Student: The target is a four helix bundle protein from Bacillales: MWVPDFRKNALYQRSLDLAHEVYRTVEEDGENIEETEAIQLRKRVVRITKKITHAIVQQNIKMKFKSLNEAKLELELLLKQVYKLCDKKRIDEFNGFNIDYYADQVIKLTNHYFGKYRKEKPSCKD

The starting design is a 66-residue minibinder: QITNSEGLDSEDQDIFRDMNNNYPEQMRRTEELRQFSKTPEGKKEFRDYRKRARASGGLPPSPKDD

Co-folded model of the target and the binder:
């Protein structure tokens, strides 16, 4: 199933920025983060990117919404984990800020695409 | 370049490859954000953003709706 190159999509690119920042943070602050938490952080951000990719390439509107909603839930879990680690001083303050910044950009674009896809449906009221 | 690949499966490896291909531009954007946060304007944005993110609940502290 070939679709337009999803890798140029802004939502995908912002999710890569988030993933890269999480990977960099885990590497930089790794001595202060338990191995199981580091693995979980990396796996979560990859899952977020996968859900976003699935949403972009999926042609079914209902499945697009499902994938975006799942990505949003994973973003919330990621941030909850990051804030706990920041509060316990396991992640540097600026690294936490950077992750939060990129996650916010992904959340905003996800909300934008929810609105865009709703307008593309024939029965969309708003 | 980022060198912390860890035996990811093929889909994960594609994502890691894309991150690595974007590495120079992404590092530049992240460094710009770090430098911005050190300016007077950036310090204000950092404080305001942190307040909103932690206190007013752009981010859920519990399993409520968001």
């Amino acid at each position: 199933m070939w679709v337009p190159d999803f890798r140029k999509n802004a939502l995908y690119q912002r999710s890569l920025d988030l993933a890269h920042e999480v990977y960099r943070t885990v590497e930089e602050d790794g001595e202060n983060i338990e191995e199981t938490e580091a693995i979980q952080l990396r796996k979560r951000v990859v899952r977020i990117t996968k859900k976003i990719t699935h949403a972009i390439v999926q042609q079914n509107i209902k499945m697009k919404f499902k994938s975006l909603n799942e990505a949003k839930l994973e973003l919330e879990l990621l941030l909850k984990q990051v804030y706990k680690l920041c509060d316990k001083k396991r992640i540097d303050e600026f690294n936490g800020f950077n992750i939060d910044y990129y996650a916010d950009q992904v959340i905003k674009l996800t909300n934008h695409y929810f609105g865009k896809y709703r307008k593309e449906k024939p029965s969309c009221k708003d | 370049q980022i060198t912390n690949s860890e035996g990811l499966d093929s889909e994960d490896q594609d994502i890691f490859r894309d991150m690595n291909n974007n590495y120079p531009e992404q590092m530049r954007r992240t460094e710009e954000l770090r430098q911005f946060s050190k300016t007077p304007e950036g310090k204000k944005e950092f404080r305001d953003y942190r307040k909103r993110a932690r206190a007013s609940g752009g981010l859920p502290p519990s399993p409520k709706d968001d």

How does it sit on the target?

Tutor: None of these binders has been made or tested, so structures and outcomes alike are predictions. The binder's first helix lays Ile15, Phe16, Met19 and Tyr23 along a surface that includes target His20, Tyr23 and Lys50, then continues toward target Phe94 and Tyr101. Its second helix meets target Tyr83, Glu93, Phe97 and Asp100.

Student: Binder Leu33, in the first helix, rests on target Asn98 and Tyr101. How would a binder carrying Leu33→Phe fare?

Tutor: Likely better than the start, so it becomes the best design so far. The ring keeps both contacts and adds target Phe94 and Phe97, probably filling this aromatic patch more fully.

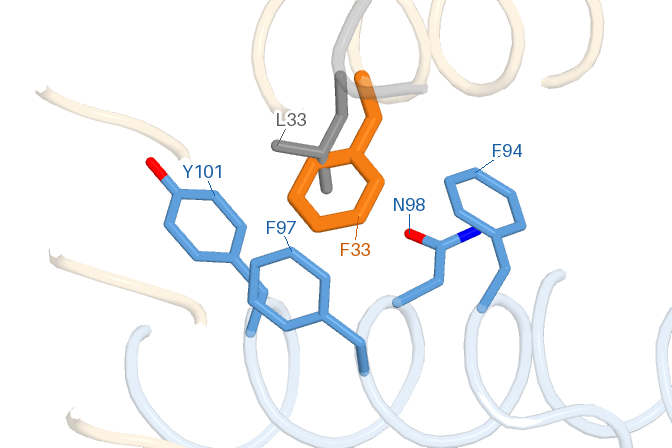
Leu33→Phe, with the old side chain gray, the new one orange, and target Phe94, Phe97, Asn98 and Tyr101 blue. The close-ups each come from a single predicted structure, whose polar contacts are dashed; some don't hold up in repeat predictions, and the text doesn't count them.

Student: Binder Met27 touches target His20, and Gly42, in the second helix, grazes target Phe97. Is binding preserved with Met27→Leu/Gly42→Gln?

Tutor: No, it is predicted to fall sharply, and the pair is dropped. No reliable pose emerges, so contacts cannot tell us which change is responsible.

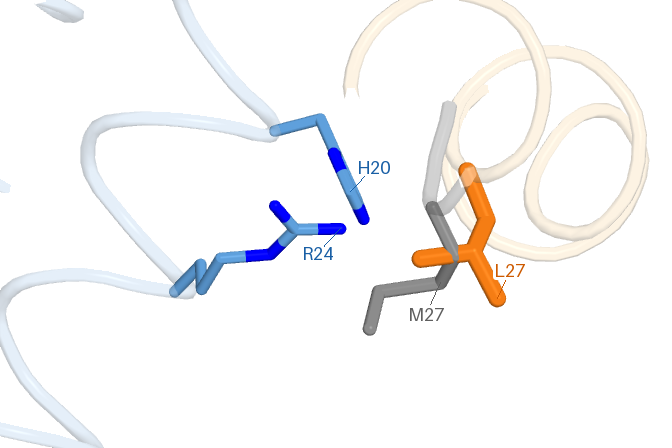
Met27→Leu beside target His20 and Arg24.

Student: What does Thr3→Gln/Tyr23→Leu/Thr30→Tyr/Arg52→Lys do? Binder Thr3 has no steady partner, Tyr23 touches target His20, Thr30 hydrogen-bonds to target Glu21, and Arg52 pairs with target Asp100.

Tutor: Nothing notable; predicted binding holds steady, and the changes are not kept. Leu23 and Lys52 retain those partners, while Tyr30 loses the hydrogen bond and lies against target Arg24 and Asn98, perhaps an even trade.

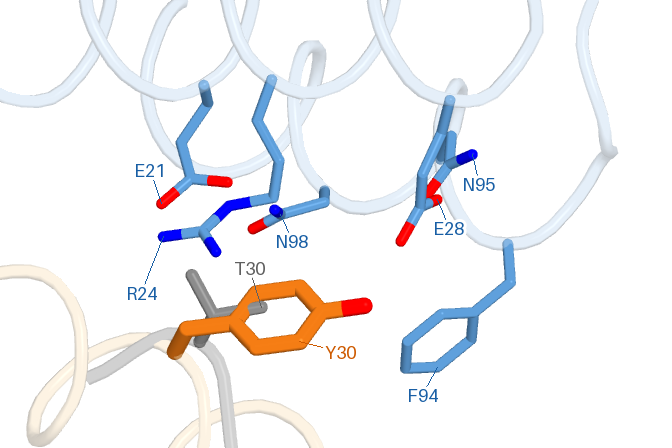
Thr30→Tyr among target Glu21, Arg24, Phe94 and Asn98.

Student: In the first helix, Arg17 sits near target Arg7, Met27 touches target His20, Phe33 covers the aromatic patch and Ser37 skims it. How would Arg17→Gln/Met27→His/Phe33→Ser/Ser37→Leu fare?

Tutor: Likely far worse than the best design so far, with no dependable pose. A small polar serine may leave the patch uncovered, though the other changes could contribute.

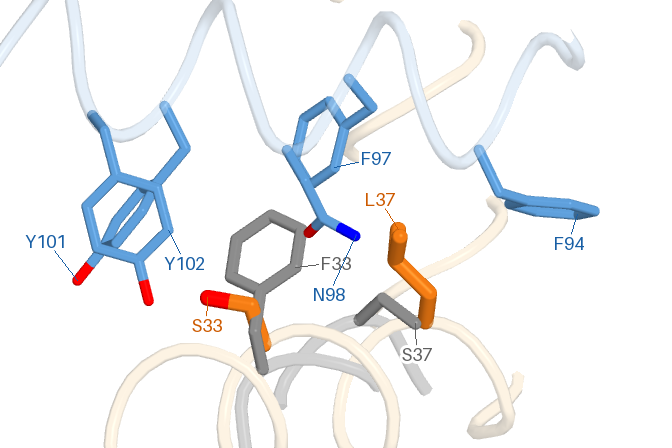
Phe33→Ser and Ser37→Leu near target Phe94, Phe97 and Tyr101.

Student: Does binding survive Phe16→Tyr/Tyr23→His/Phe36→Met/Leu59→Phe? The old residues touch target Tyr23, His20, Tyr101 and Asp87, respectively.

Tutor: No, a large loss is expected. The variant cannot be placed with confidence, so the cause stays open.

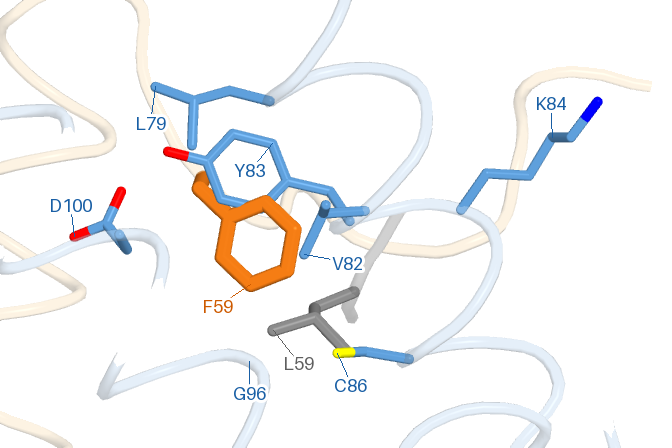
Leu59→Phe, laid onto the earlier design's pose, near target Leu79, Tyr83 and Lys84.

Student: Binder Tyr49 and Ala53 both meet target Tyr83, with Tyr49 also reaching target Phe97 and Asp100. Ile2 and Gly57 have no steady partners. What does Ile2→Phe/Tyr49→Leu/Ala53→Thr/Gly57→Leu do?

Tutor: It greatly strengthens predicted binding, and all four carry forward. The pose shifts. Phe2, in the opening loop, settles on target His20, Tyr23 and Arg24. In the second helix, Leu49 meets target Asp100, Tyr101 and Asp104, Thr53 hydrogen-bonds to target Asp100, and Leu57 reaches target Glu76 and Leu79. Burying hydrophobic side chains at two idle positions plausibly helps, but no change is isolated.

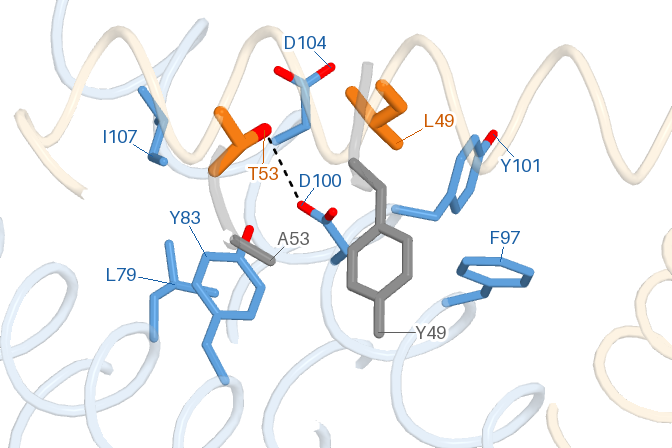
Tyr49→Leu and Ala53→Thr facing target Tyr83, Asp100, Tyr101 and Asp104.

Student: How would Asp12→Tyr/Phe16→Trp/Arg50→Leu/Leu57→Gly compare? Binder Asp12 forms a salt bridge with target Lys50, while the others touch target Tyr23, Phe97 and Leu79, in that order.

Tutor: Likely far worse than the best design so far. No clear pose results; larger rings may crowd the first helix while glycine gives up packing in the second.

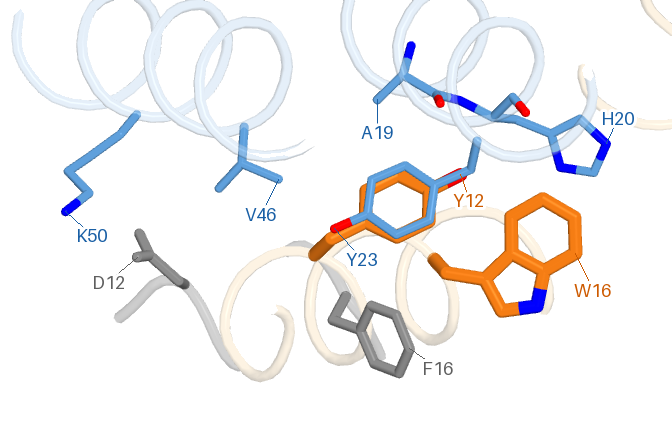
Asp12→Tyr and Phe16→Trp, laid onto the earlier design's pose, near target Tyr23, Val46 and Lys50.

Student: Binder Met19 nestles against target Ala19, His20 and Tyr23. Binder Asn4 brushes target Arg42, binder Tyr23 touches target His20, and Arg54 pairs with target Asp87. Is binding preserved with Asn4→Asp/Met19→Trp/Tyr23→Gln/Arg54→Trp?

Tutor: No, computed binding is much reduced, and the pose is uncertain. Tryptophan may fit poorly where flexible methionine sat, and it cannot replace Arg54's salt bridge.

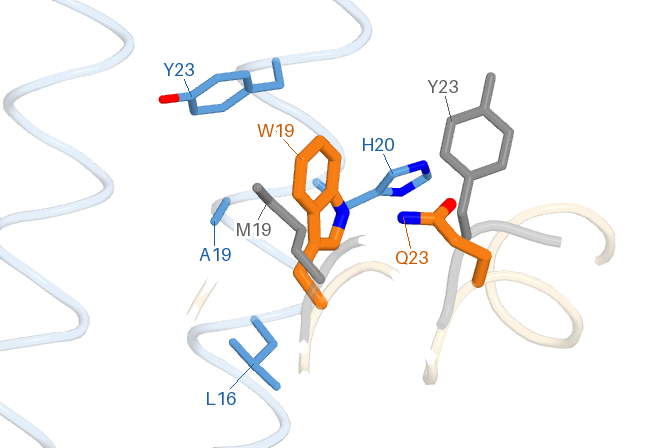
Met19→Trp and Tyr23→Gln beside target Ala19, His20 and Tyr23.

Student: What does Asp9→Leu/Met19→Trp/Ser37→Glu/Leu57→Gly do? Binder Asp9 pairs with target Lys50, Ser37 touches target Phe94, and Met19 and Leu57 sit as before.

Tutor: It greatly weakens predicted binding. Trp19 still touches target His20 and Tyr23 but loses target Ala19. The Asp9 salt bridge goes, Gly57 hardly reaches the target, and binder Phe2 loses its contacts. Several losses probably add up.

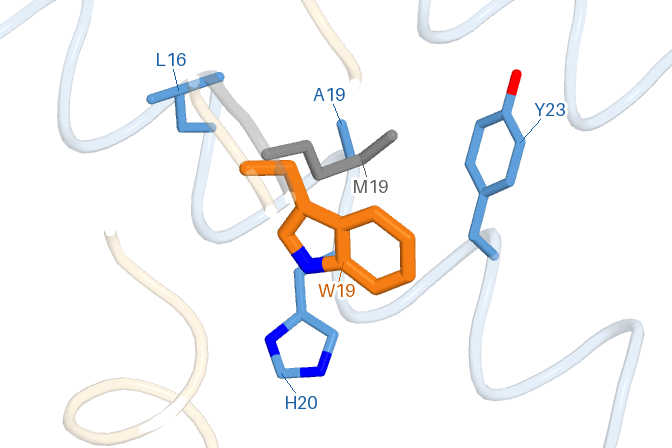
Met19→Trp against target Leu16, Ala19, His20 and Tyr23.

Student: Suppose the binder carried Asn4→His/Met19→Arg/Leu49→Phe/Arg50→Leu. Asn4 is peripheral, Met19 sits by target Ala19, Leu49 by target Asp100, and Arg50 on target Phe97.

Tutor: It would likely fare far worse than the best design so far. There is no trustworthy pose, but burying a charge in methionine's place could be costly.

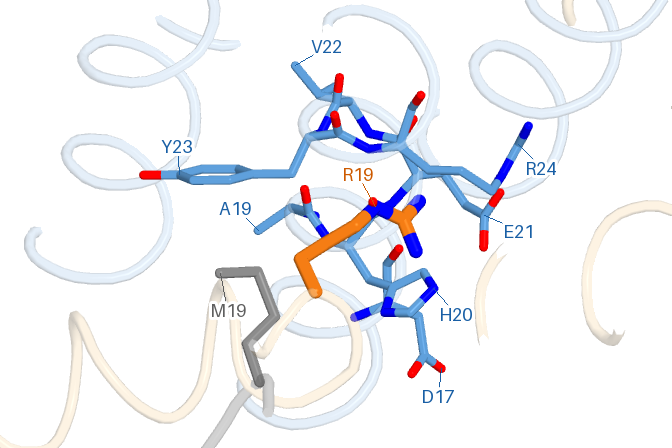
Met19→Arg, laid onto the earlier design's pose, near target Ala19, His20, Tyr23 and Arg24.

Student: Binder Phe33 now touches target Phe94, Asn98 and Tyr101, while Glu45 in the second helix has no steady partner. Is binding preserved with Phe33→Met/Glu45→Phe?

Tutor: Preserved and improved, by prediction, so both are kept. Met33 holds target Phe94 and Tyr101, and Phe45 joins it on the latter. The two helices seem to share the job of covering the aromatic patch.

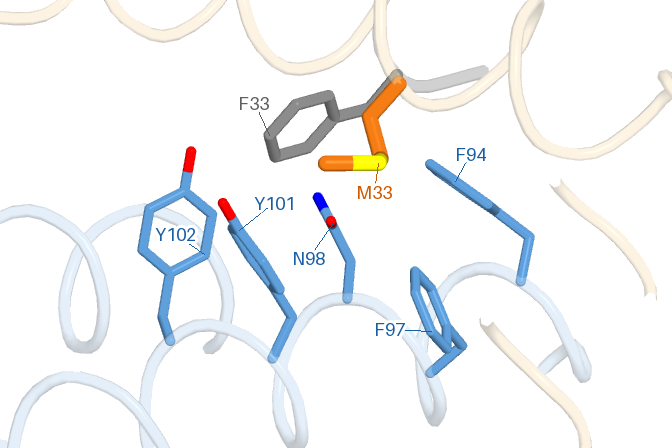
Phe33→Met among target Phe94, Asn98 and Tyr101.

Student: Binder Glu6, in the opening loop, lies near the like charge of target Glu35. What does Glu6→Arg do?

Tutor: Nothing notable; modelled binding holds steady, and Glu6 stays. Arg6 removes the repulsion but finds no lasting partner, suggesting that this charge matters little.

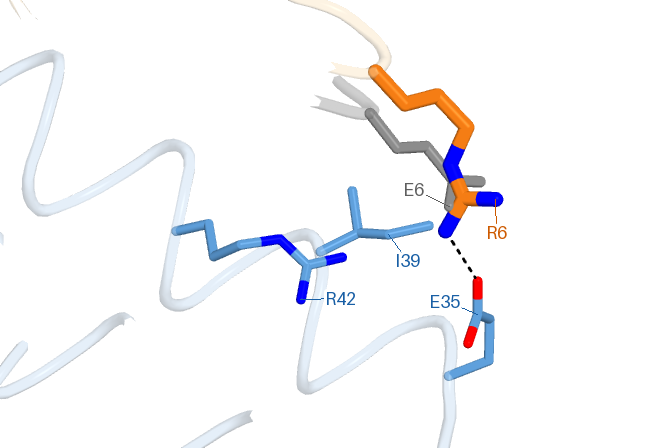
Glu6→Arg near target Glu35, Ile39 and Arg42.

Student: How would Asn4→Gln/Ile15→Leu/Phe45→Trp/Arg50→Tyr fare? Asn4 is peripheral, Ile15 touches target Thr49 and Lys50, Phe45 touches target Tyr101, and Arg50 now pairs with target Glu93.

Tutor: Likely worse than the best design so far. Leu15 trades target Lys50 for Val46, Trp45 keeps its partner, and Tyr50 lies against target Tyr83, Phe97 and Asp100. That packing may not repay the lost salt bridge, though the changes are not separated.

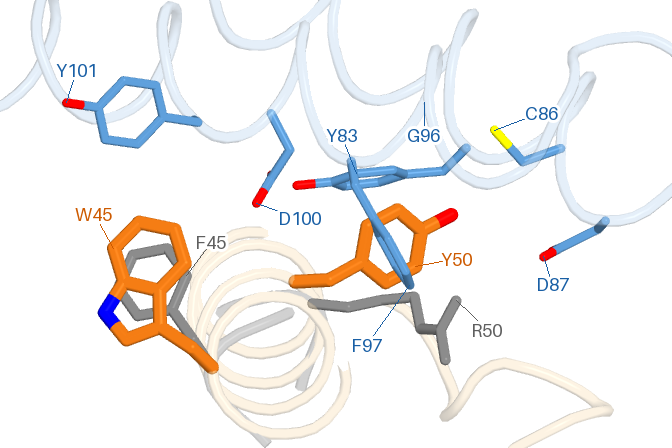
Arg50→Tyr and Phe45→Trp beside target Tyr83, Phe97, Asp100 and Tyr101.

Student: Binder Arg17 is near target Arg7, Met19 fills its usual site, Asn22 hydrogen-bonds to target Gln13, and Lys64 in the tail pairs with target Glu93. Does binding hold with Arg17→Gln/Met19→Gly/Asn22→Met/Lys64→Glu?

Tutor: No, it is predicted to drop. Gln17 and Gly19 make no steady contact, Met22 exchanges the hydrogen bond for contact with target Leu16, and binder Phe2 comes loose. Emptying methionine's site and putting Glu64 beside acidic target Glu93 are both plausible causes.

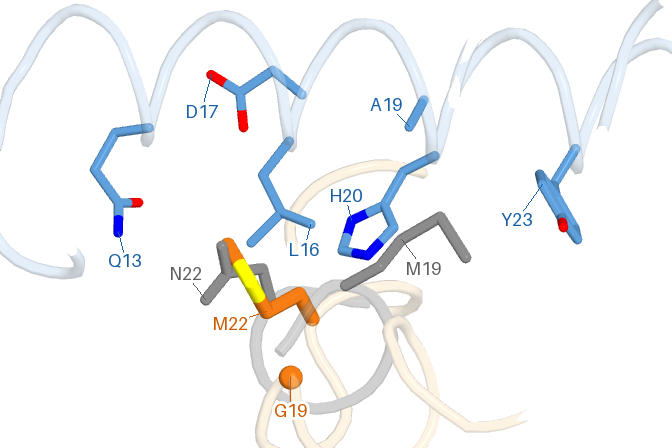
Met19→Gly and Asn22→Met near target Gln13, Leu16, Ala19 and His20.

Student: What does Asp12→Gly/Lys44→Gln/Leu49→Lys/Thr53→Arg do? Binder Asp12 pairs with target Lys50, Lys44 has no steady partner, Leu49 lies against target Asp100, Tyr101 and Asp104, and Thr53 hydrogen-bonds to target Asp100.

Tutor: It strengthens predicted binding, and all four carry forward. Lys49 forms a salt bridge with target Asp104, and Arg53 with both aspartates. Gly12 gives up its bridge, and Gln44 stays free. Positive charge probably suits this acidic patch.

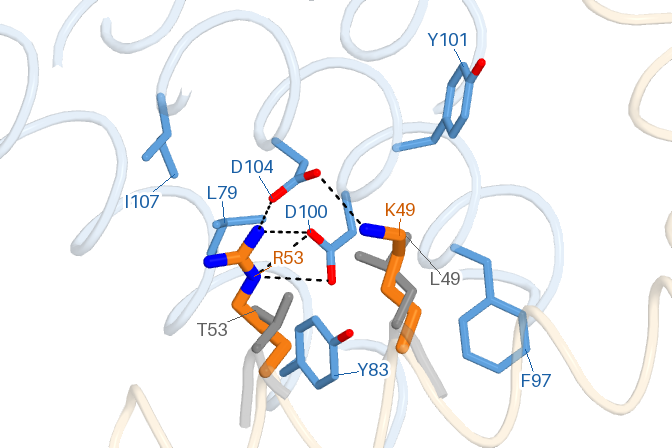
Thr53→Arg and Leu49→Lys facing target Tyr83, Asp100 and Asp104.

Student: Binder Arg34 touches target Phe94 and pairs with target Glu28, but sits near target Arg24. How would Arg34→Lys fare?

Tutor: Likely on par with the best design so far, so Arg34 stays. Lysine keeps the contact with target Phe94 and loses both attraction and repulsion, which may cancel.

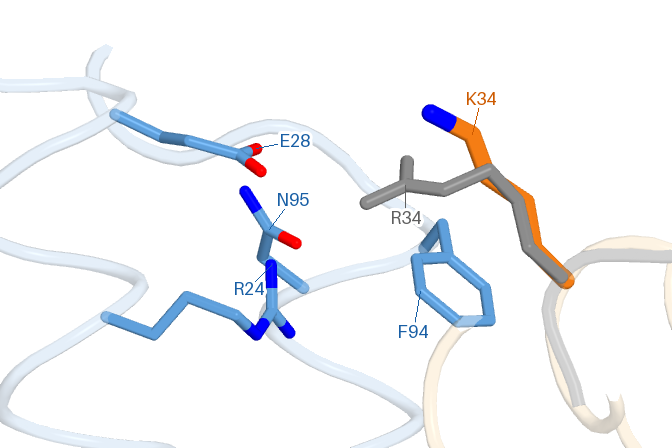
Arg34→Lys among target Arg24, Glu28 and Phe94.

Student: Is binding preserved with Arg34→Lys/Arg53→Thr, which also replaces the arginine bridging target Asp100 and Asp104?

Tutor: Yes, essentially preserved in the prediction, though the pair is not kept. Thr53 hydrogen-bonds to target Asp100, and binder Lys49 gains a salt bridge to it. Since Arg34→Lys alone is neutral, Arg53 appears dispensable, perhaps because Lys49 supplies enough charge.

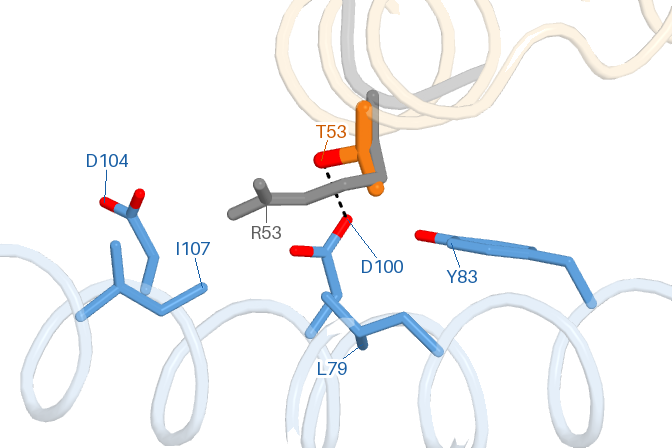
Arg53→Thr beside target Tyr83, Asp100 and Asp104.

Student: Which design comes out best overall?

Tutor: The one carrying Ile2→Phe/Asp12→Gly/Leu33→Met/Lys44→Gln/Glu45→Phe/Tyr49→Lys/Ala53→Arg/Gly57→Leu. It is predicted to bind far better than the start, with a confidently modelled interface: QFTNSEGLDSEGQDIFRDMNNNYPEQMRRTEEMRQFSKTPEGKQFFRDKRKRRRASLGLPPSPKDD

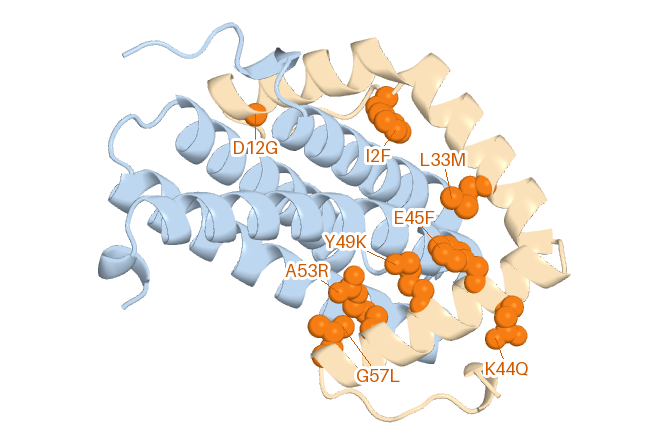
The final complex, with the target pale blue, the binder pale orange, and side chains that differ from the start as orange spheres.

Student: So what does this target want from a binder?

Tutor: The predictions favor hydrophobic cover in three places: binder Phe2, Phe16 and Met19 around target His20 and Tyr23; Met33 and Phe45 on the aromatic patch of target Phe94 and Tyr101; and Leu57 by target Leu79. They also favor positive charge along the second helix, with Lys49, optionally joined by Arg53, facing target Asp100 and Asp104, and Arg50 and Arg54 pairing with target Glu93 and Asp87. Binder positions 6 and 34 tolerate the changes tried.

They disfavor designs that make position 19 bulky, charged or tiny, put serine at 33, return 57 to glycine, or remove the charge at 50 or 54. Those changes all come in combinations, so each is a caution rather than a proven rule.